# Reshaping an antibody against 3-hydroxybutyryl-CoA dehydrogenase

An arginine stands out on this patch of a Bacillales 3-hydroxybutyryl-CoA dehydrogenase. In the starting antibody Fv, a heavy-chain tryptophan lies against it while light-chain aspartates pair with its charge. All structures and binding effects here are computed, judged from predicted interfaces rather than measured.

Target: MDFQNITIAGSGVLGSQIAYQTAFKGFHVYVYDISAEAIEQAKERISGLKARYRKDLGATEQEVDAAYNRISFSDDLGQAVASADLVIEAIPEVVSIKTDFYQKLGKLAPKKNGLCNELIDPTAKPVC

Starting design: VH: QVQLVQSGGGVVQPGRSLKLSCLASGYSSKYNDMNWVKQRPGRGLEWIGRIESSGGTKHYNQDFKDRFTISRDKSKNTLYLQMNSLRPEDTAVYYCARFQHWGLADWGQGTLVTVSS VL: DIQMTQSPSTLSASVGDRVTITCKASENIDNDLSWYQQKPGKAPKLLIYGASTLQTGVPSRFSGSGSGTDFTLTISSLQPDDFATYYCGQNLNMSVTFGQGTKVEVK

Predicted structure:
Amino acid sequence: MDFQNITIAGSGVLGSQIAYQTAFKGFHVYVYDISAEAIEQAKERISGLKARYRKDLGATEQEVDAAYNRISFSDDLGQAVASADLVIEAIPEVVSIKTDFYQKLGKLAPKKNGLCNELIDPTAKPVC
Amino acid sequence: QVQLVQSGGGVVQPGRSLKLSCLASGYSSKYNDMNWVKQRPGRGLEWIGRIESSGGTKHYNQDFKDRFTISRDKSKNTLYLQMNSLRPEDTAVYYCARFQHWGLADWGQGTLVTVSS
Amino acid sequence: DIQMTQSPSTLSASVGDRVTITCKASENIDNDLSWYQQKPGKAPKLLIYGASTLQTGVPSRFSGSGSGTDFTLTISSLQPDDFATYYCGQNLNMSVTFGQGTKVEVK
């Protein structure tokens, strides 16, 4: 599998940490959330992670800046998943919110070269 | 449908100052790093600098660092380029651009600055 | 500082030709490279990001390849709309560094 483009659905504390770590490992990352305010807060959290990675993990300035550059944000799910090789779900554990998200994702996720986007949630099936 | 609408260009004498504006509409510029890019007539693209979406940290091409300043008014969704001590070689089209999709995804229409006696 | 070198600087081609443009980075930039198209009097347009991913709305005749230091933009069958200047740009760090451009013009 040649994964390059990863979408993180949910931009809370966990979602932002997953996004930054994924980008730090060299993937191109989209972060999706339902509101512009949530995205603004996520950008602040991710900007703070640059300093923590420098201090706590000994990362170089170039490494933390590269991770920062690999993250894009959208409140439009279609845009966020259009190029996704994999979707990682970090949405609150509320059935109605998750159900709505998976229904929208099922309609919007692209089909790529016989591969399906995969969700990390073990209760979800891959969307093709 | 992001639109970046630029203004503030014109003809100025050497040694003078000029401030360029870039108004974002259809999407708030506070979500994205914003950039300025210079293009002299018949020449390639030259990156001037960038302002980060959170915290307002600025990064500059060393060639412009001493004379050009990037700023942003988040409440007006407007990006600025303050250009001081203008020289004839600053004659160029200046673009603002939004960093998205791991590149400069959206560009303004360009603003011509002519520095001439 | 990361420098980007494109070749060729100018390329003459006919409609239907396969066009290849290369871009070399002075150091490893992973896949953090974008390709831009610019027509006279217009702003640049993002074509390809992440070295090989097409921006939405870009025709499939455009493709990008490469990683590390050597990158290629290919137009499989040149169309009249494709006569333009093409730039690569690195996005690894907070600076953006462009190649000098490749003008694709009518033969």

H: and L: mark heavy- and light-chain residues, numbered sequentially along each chain; unprefixed residues are the target's. Each round builds on the running best.

## Round 1: L:Glu27Thr, L:Asp30Tyr, L:Asn93Asp

In CDR-L1, L:Glu27 grazes Gln62 and L:Asp30 salt-bridges Arg70; in CDR-L3, L:Asn93's backbone hydrogen-bonds Asn69. The modelled interaction gets stronger, and all three substitutions stay.

L:Thr27 has no steady partner, L:Tyr30 only brushes Arg70, and L:Asp93 keeps the backbone bond. Elsewhere, H:His101 gains packing on Gln79. The lost salt bridge seems dispensable, but the gain has no clear source.

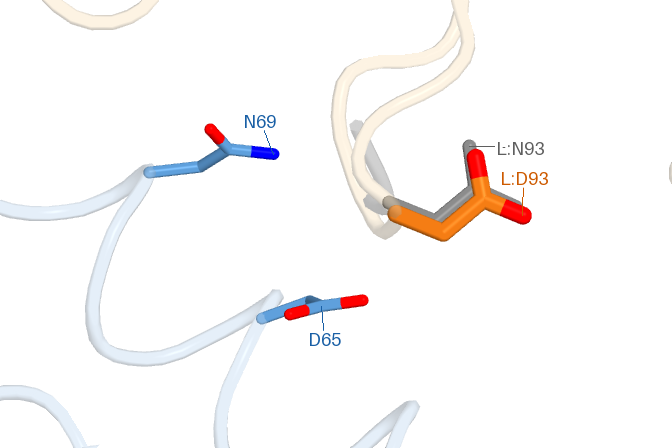
L:Asn93Asp near Asp65 and Asn69, with the old side chain gray, the new one orange and target residues blue. Each close-up shows one of several predicted models, with close polar atoms joined by dashes; some don't hold up in repeat predictions, and the text doesn't count them.

## Round 2: H:Tyr31Val, H:Phe99Ser, L:Thr53Tyr

H:Tyr31 (CDR-H1) lies against helical Ala36, Ile39 and Lys43. H:Phe99 (CDR-H3) rests on Asn69, and L:Thr53 (CDR-L2) hydrogen-bonds Asn5.

The modelled interaction weakens sharply, leaving no reliable placement for the antibody. Removing both heavy-chain rings may cost too much packing.

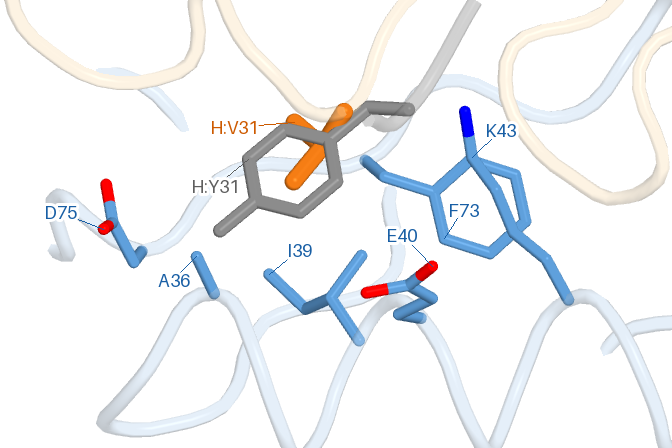
H:Tyr31Val near Ala36, Ile39 and Lys43.

## Round 3: H:Tyr31Phe, H:Phe99Thr, L:Thr53Ala

The same positions change, facing that helix, Asn69 and Asn5. Again the modelled interaction is far weaker.

H:Phe31 meets Ile39, Phe73 and Asp75, but H:Thr99 loses Asn69 and L:Ala53 merely skims Gln4. H:Asp33 also leaves Tyr68, suggesting a wider shift in fit.

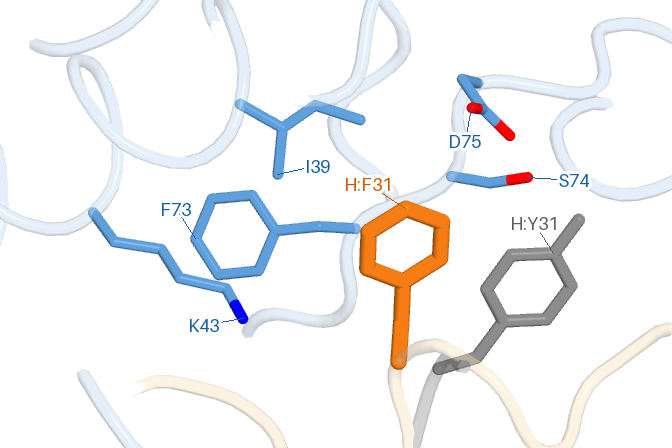
H:Tyr31Phe near Ile39, Phe73 and Asp75, with the old binder overlaid on the new pose.

## Round 4: H:Gln100Gly, L:Thr27Glu, L:Asn31Ser

H:Gln100 (CDR-H3) hydrogen-bonds Phe73's backbone. In CDR-L1, L:Thr27 has no stable contact and L:Asn31 grazes Gln4 and His28. The modelled interaction is essentially unchanged, so the running best stands.

H:Gly100 just reaches Ser72, L:Glu27 hydrogen-bonds Gln62, and L:Ser31 stays peripheral. These bonds may matter little, or offset each other.

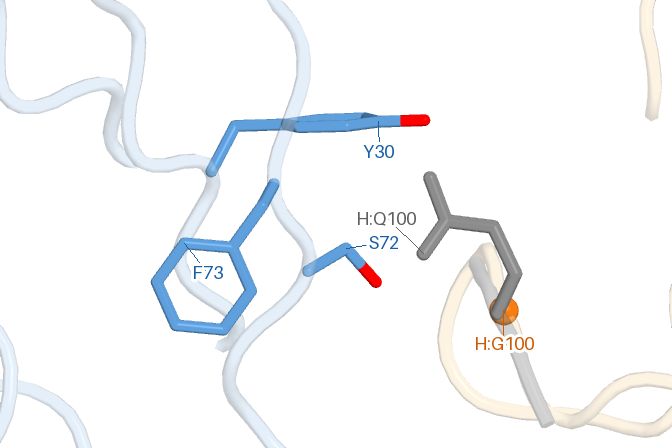
H:Gln100Gly near Tyr30, Ser72 and Phe73.

## Round 5: H:Tyr31Phe, L:Asp32Asn, L:Thr53Ile

H:Tyr31 sits on its helix, L:Thr53 bonds to Asn5, and L:Asp32 (CDR-L1) engages His28 and salt-bridges Arg70. This combination weakens the modelled interaction.

H:Phe31 retains much of the packing, while L:Asn32 and L:Ile53 make only glancing contact. Neutralizing Arg70's remaining charged partner is a plausible cause.

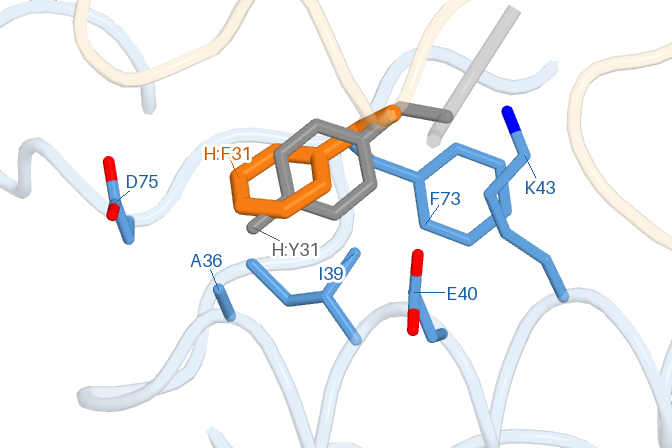
H:Tyr31Phe near Ala36, Ile39, Lys43 and Asp75.

## Round 6: H:Asp33Leu, H:Gln100Asn, L:Tyr30His

H:Asp33 (CDR-H1) hydrogen-bonds and presses against Tyr68, H:Gln100 bonds to Phe73, and L:Tyr30 brushes Arg70.

A much weaker modelled interaction follows, without a trustworthy pose. Since H:Gln100 has already tolerated glycine, suspicion falls on H:Leu33, whose side chain cannot hydrogen-bond Tyr68.

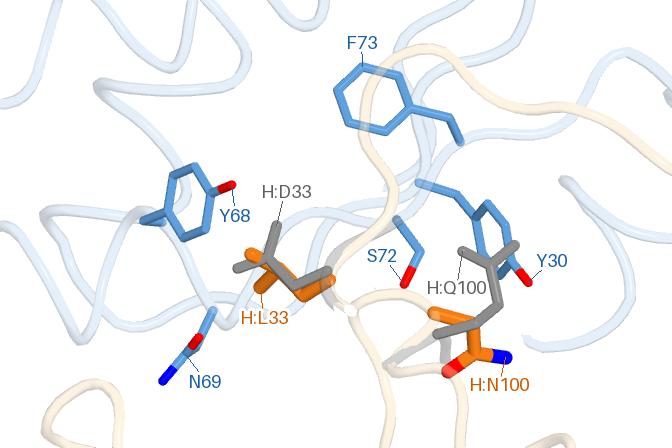
H:Gln100Asn and H:Asp33Leu near Tyr68 and Phe73, overlaid on the earlier design's pose.

## Round 7: H:Trp102Arg, L:Tyr30Trp, L:Asn31Tyr

H:Trp102 (CDR-H3) nestles among His28, Val29, Tyr30, Arg70 and Ile71, bonding to the backbones of Val29 and Arg70. L:Tyr30 and L:Asn31 sit at the margin.

The modelled interaction drops steeply, and the pose becomes uncertain. Arginine lacks tryptophan's broad ring and would bring positive charge beside Arg70, a likely mismatch.

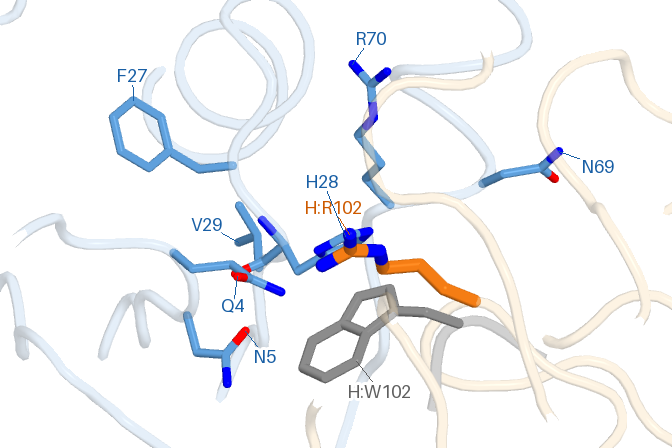
H:Trp102Arg near His28, Val29 and Arg70, overlaid on the earlier design's pose.

## Round 8: H:Lys30Ser, H:Ser54Pro, H:His101Asn

H:Lys30 (CDR-H1) skims Glu40 and Lys43, H:Ser54 (CDR-H2) touches Glu44, and H:His101 (CDR-H3) contacts Tyr30, Ser72 and Gln79. The modelled interaction strengthens, making this the running best.

H:Ser30 hydrogen-bonds Glu40, H:Pro54 spreads across Lys43, Glu44 and Ser47, and H:Asn101 preserves the bonds to Tyr30 and Ser72. A snugger fit along the helix may explain the gain.

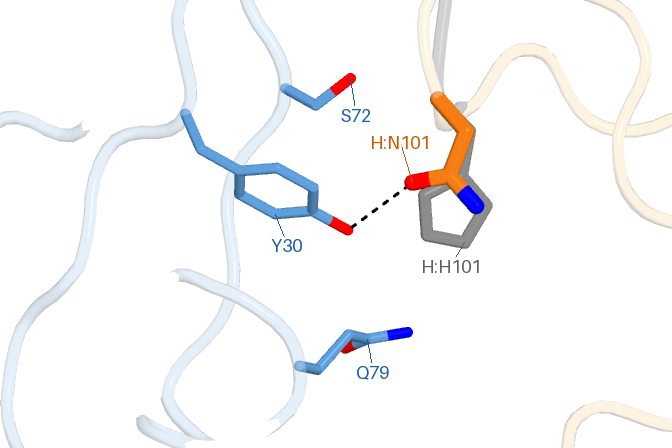
H:His101Asn near Tyr30, Ser72 and Gln79.

## Round 9: H:Phe99Ile, H:Gln100Arg, L:Leu92Met

H:Phe99 covers Asn69, H:Gln100 bonds to Tyr30 and Phe73, and L:Leu92 (CDR-L3) lies on Gln62 and Ala66. Together, the substitutions leave the modelled interaction far weaker.

H:Ile99 loses Asn69, H:Arg100 makes only faint contacts, and L:Met92 trades its packing for a backbone bond to Asn69. Reduced cover along this helix probably contributes.

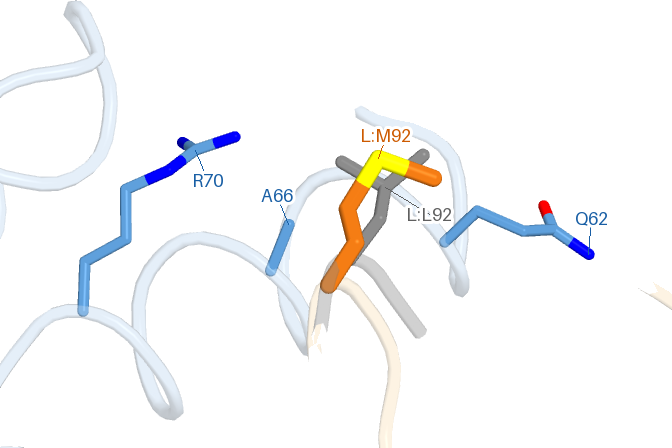
L:Leu92Met near Gln62, Ala66 and Arg70.

## Round 10: H:Ser30Thr, L:Gly50Thr, L:Asn91Lys

H:Ser30 bonds to Glu40, L:Gly50 (CDR-L2) grazes His28, and L:Asn91 (CDR-L3) holds Asn69 through its backbone. The modelled interaction gets weaker.

Both new light-chain side chains reach His28, but H:Thr30 lets go of Glu40. That loss, or crowding around His28, could be responsible.

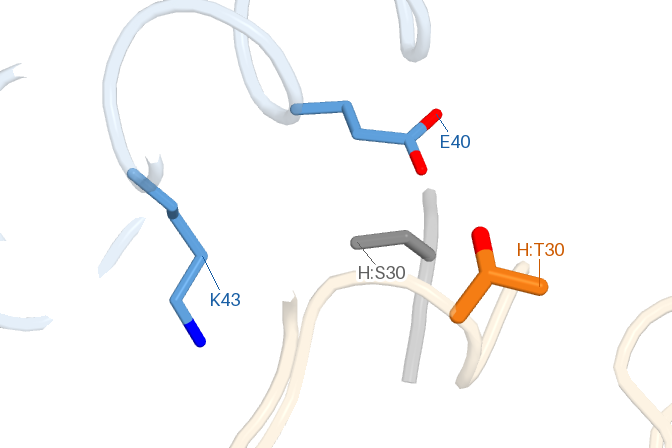
H:Ser30Thr near Glu40 and Lys43.

## Round 11: H:Ser30Ala, H:Phe99Leu, L:Tyr30Asn

The outgoing residues bond to Glu40, cover Asn69 and brush Arg70, respectively. Here the modelled interaction loses strength.

H:Ala30 touches Glu40 without a hydroxyl to bond it, H:Leu99 scarcely reaches Asn69, and L:Asn30 remains marginal. Packing on Tyr68, Arg70 and Gln62 also fades, suggesting a looser fit.

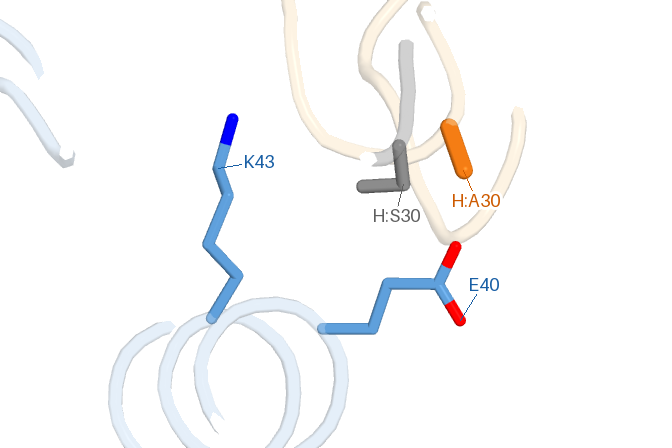
H:Ser30Ala near Glu40 and Lys43.

## Round 12: H:Gln100Gly, L:Thr53Asn, L:Leu92Tyr

H:Gln100 bonds to Tyr30 and Phe73, L:Thr53 bonds to Asn5, and L:Leu92 rests on Gln62 and Ala66. The result is a stronger modelled interaction, and all three carry forward.

H:Gly100 and L:Asn53 give up those bonds, while L:Tyr92 maintains leucine's contacts with a broader side chain. Elsewhere, H:Tyr31 bonds to Asp75 and framework H:Lys74 salt-bridges Glu40. The benefit may come from this resettling rather than any single substitution.

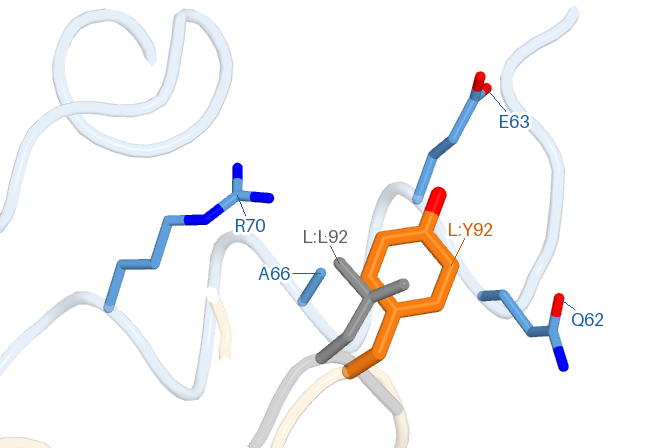
L:Leu92Tyr near Gln62, Glu63, Ala66 and Arg70.

## Round 13: H:Arg50Ile, H:Trp102Ala, L:Gly50Gln

H:Arg50 (CDR-H2) hydrogen-bonds Asn69, H:Trp102 sits between His28 and Arg70, and L:Gly50 skims His28. The modelled interaction becomes much weaker.

H:Ile50 loses its partner and H:Ala102 keeps only light contacts. L:Gln50 bonds to the backbones of Gly26 and His28, apparently too little compensation for those losses.

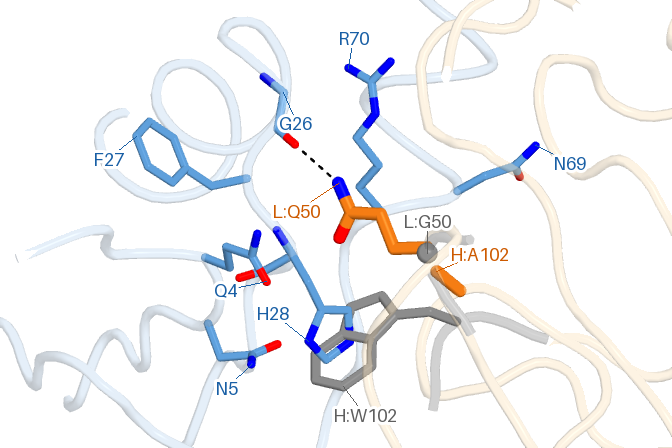
H:Trp102Ala and L:Gly50Gln near Gly26, His28 and Arg70.

## Round 14: H:Asp33Val, L:Asn31Ile, L:Tyr92Phe

H:Asp33 now salt-bridges Lys43 as well as holding Tyr68. L:Asn31 grazes Gln4, and L:Tyr92 covers Gln62 and Ala66. Modelled strength falls substantially.

H:Val33 loses both partners, L:Ile31 stays peripheral, and L:Phe92 packs without its backbone bond to Ala66. As with leucine earlier, a nonpolar H:33 seems ill-suited to this polar spot.

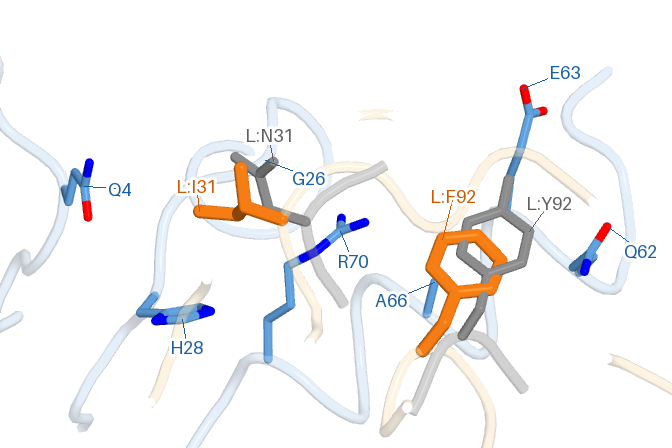
L:Tyr92Phe and L:Asn31Ile near His28, Gln62 and Ala66.

## Round 15: H:Phe99Tyr, H:Asn101Phe, L:Asn53Gly

H:Phe99 rests on Asn69, H:Asn101 bonds to Tyr30 and Ser72, and L:Asn53 brushes His28. The modelled interaction comes out weaker.

H:Tyr99 adds a bond to Asn69's backbone and L:Gly53 loses touch. H:Phe101 lies against Tyr30 but cannot hydrogen-bond it as histidine and asparagine do, which may be the cost.

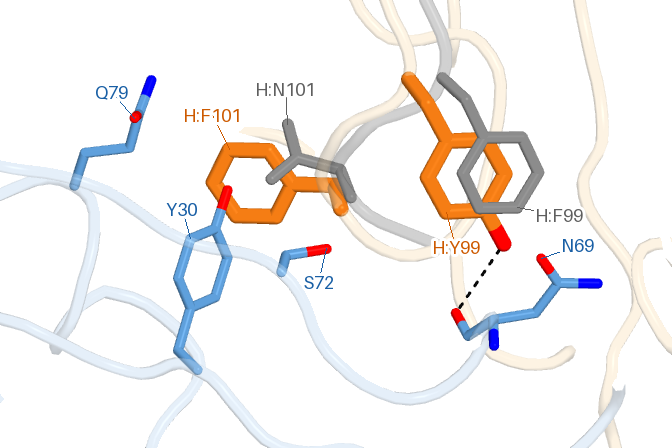
H:Asn101Phe and H:Phe99Tyr near Tyr30, Asn69 and Gln79.

## Round 16: H:Tyr27Phe, H:Tyr31Pro, L:Tyr49Ile

H:Tyr27 (CDR-H1) touches Asp75, H:Tyr31 spans from Ala36 to Asp75, and framework L:Tyr49 hydrogen-bonds Asn5. Replacing them weakens the modelled interaction.

H:Phe27 and L:Ile49 disengage, and H:Pro31 only grazes Lys43. Neighboring serines pick up contacts, but probably cannot replace the tyrosines' reach.

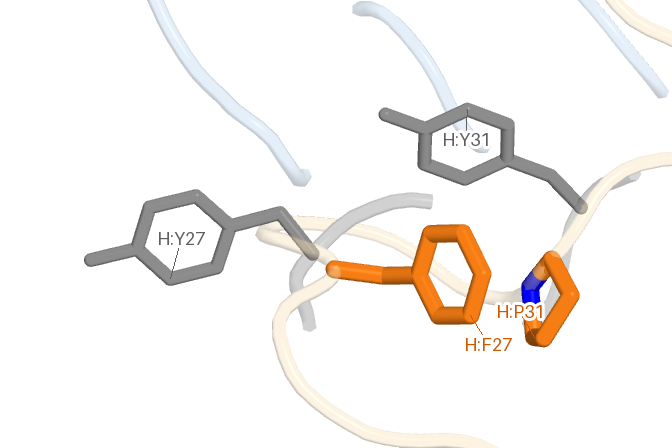
H:Tyr31Pro and H:Tyr27Phe, with the old binder overlaid on the new pose.

## What this target wants

The best design comes from round 12 and retains the substitutions of rounds 1 and 8. Its modelled interaction is far stronger than the starting design's, with a confidently predicted interface.

Final design: VH: QVQLVQSGGGVVQPGRSLKLSCLASGYSSSYNDMNWVKQRPGRGLEWIGRIESPGGTKHYNQDFKDRFTISRDKSKNTLYLQMNSLRPEDTAVYYCARFGNWGLADWGQGTLVTVSS VL: DIQMTQSPSTLSASVGDRVTITCKASTNIYNDLSWYQQKPGKAPKLLIYGASNLQTGVPSRFSGSGSGTDFTLTISSLQPDDFATYYCGQNYDMSVTFGQGTKVEVK

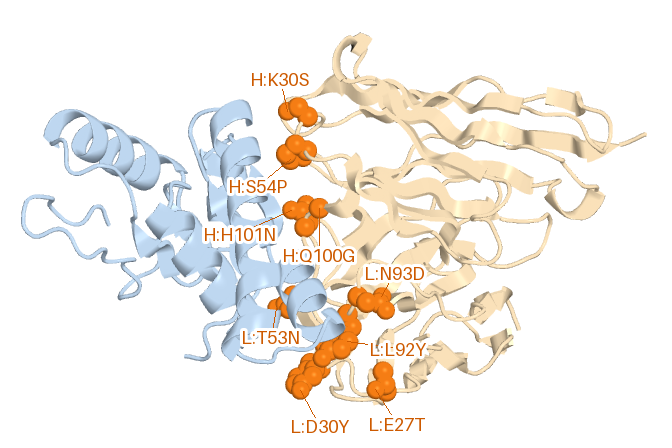
The final complex, with the target pale blue, the binder pale orange and side chains changed from the start as orange spheres.

Because substitutions came in groups, each position's preference is an inference. The predictions favor aromatic anchors: H:Trp102 between His28 and Arg70, H:Tyr31 reaching from Ile39 to Asp75, H:Phe99 on Asn69, and L:Tyr92 over Gln62 and Ala66.

Around them, the predictions favor matched polar partners: H:Asp33 for Lys43 and Tyr68, L:Asp32 for Arg70, H:Arg50 for Asn69, H:Ser30 for Glu40, and a hydrogen-bonding side chain at H:101 for Tyr30. Proline suits H:54 against the helix, while H:100 can do without a side chain.

They argue against shrinking the anchors, making H:33 nonpolar, neutralizing L:32, or placing positive charge beside Arg70.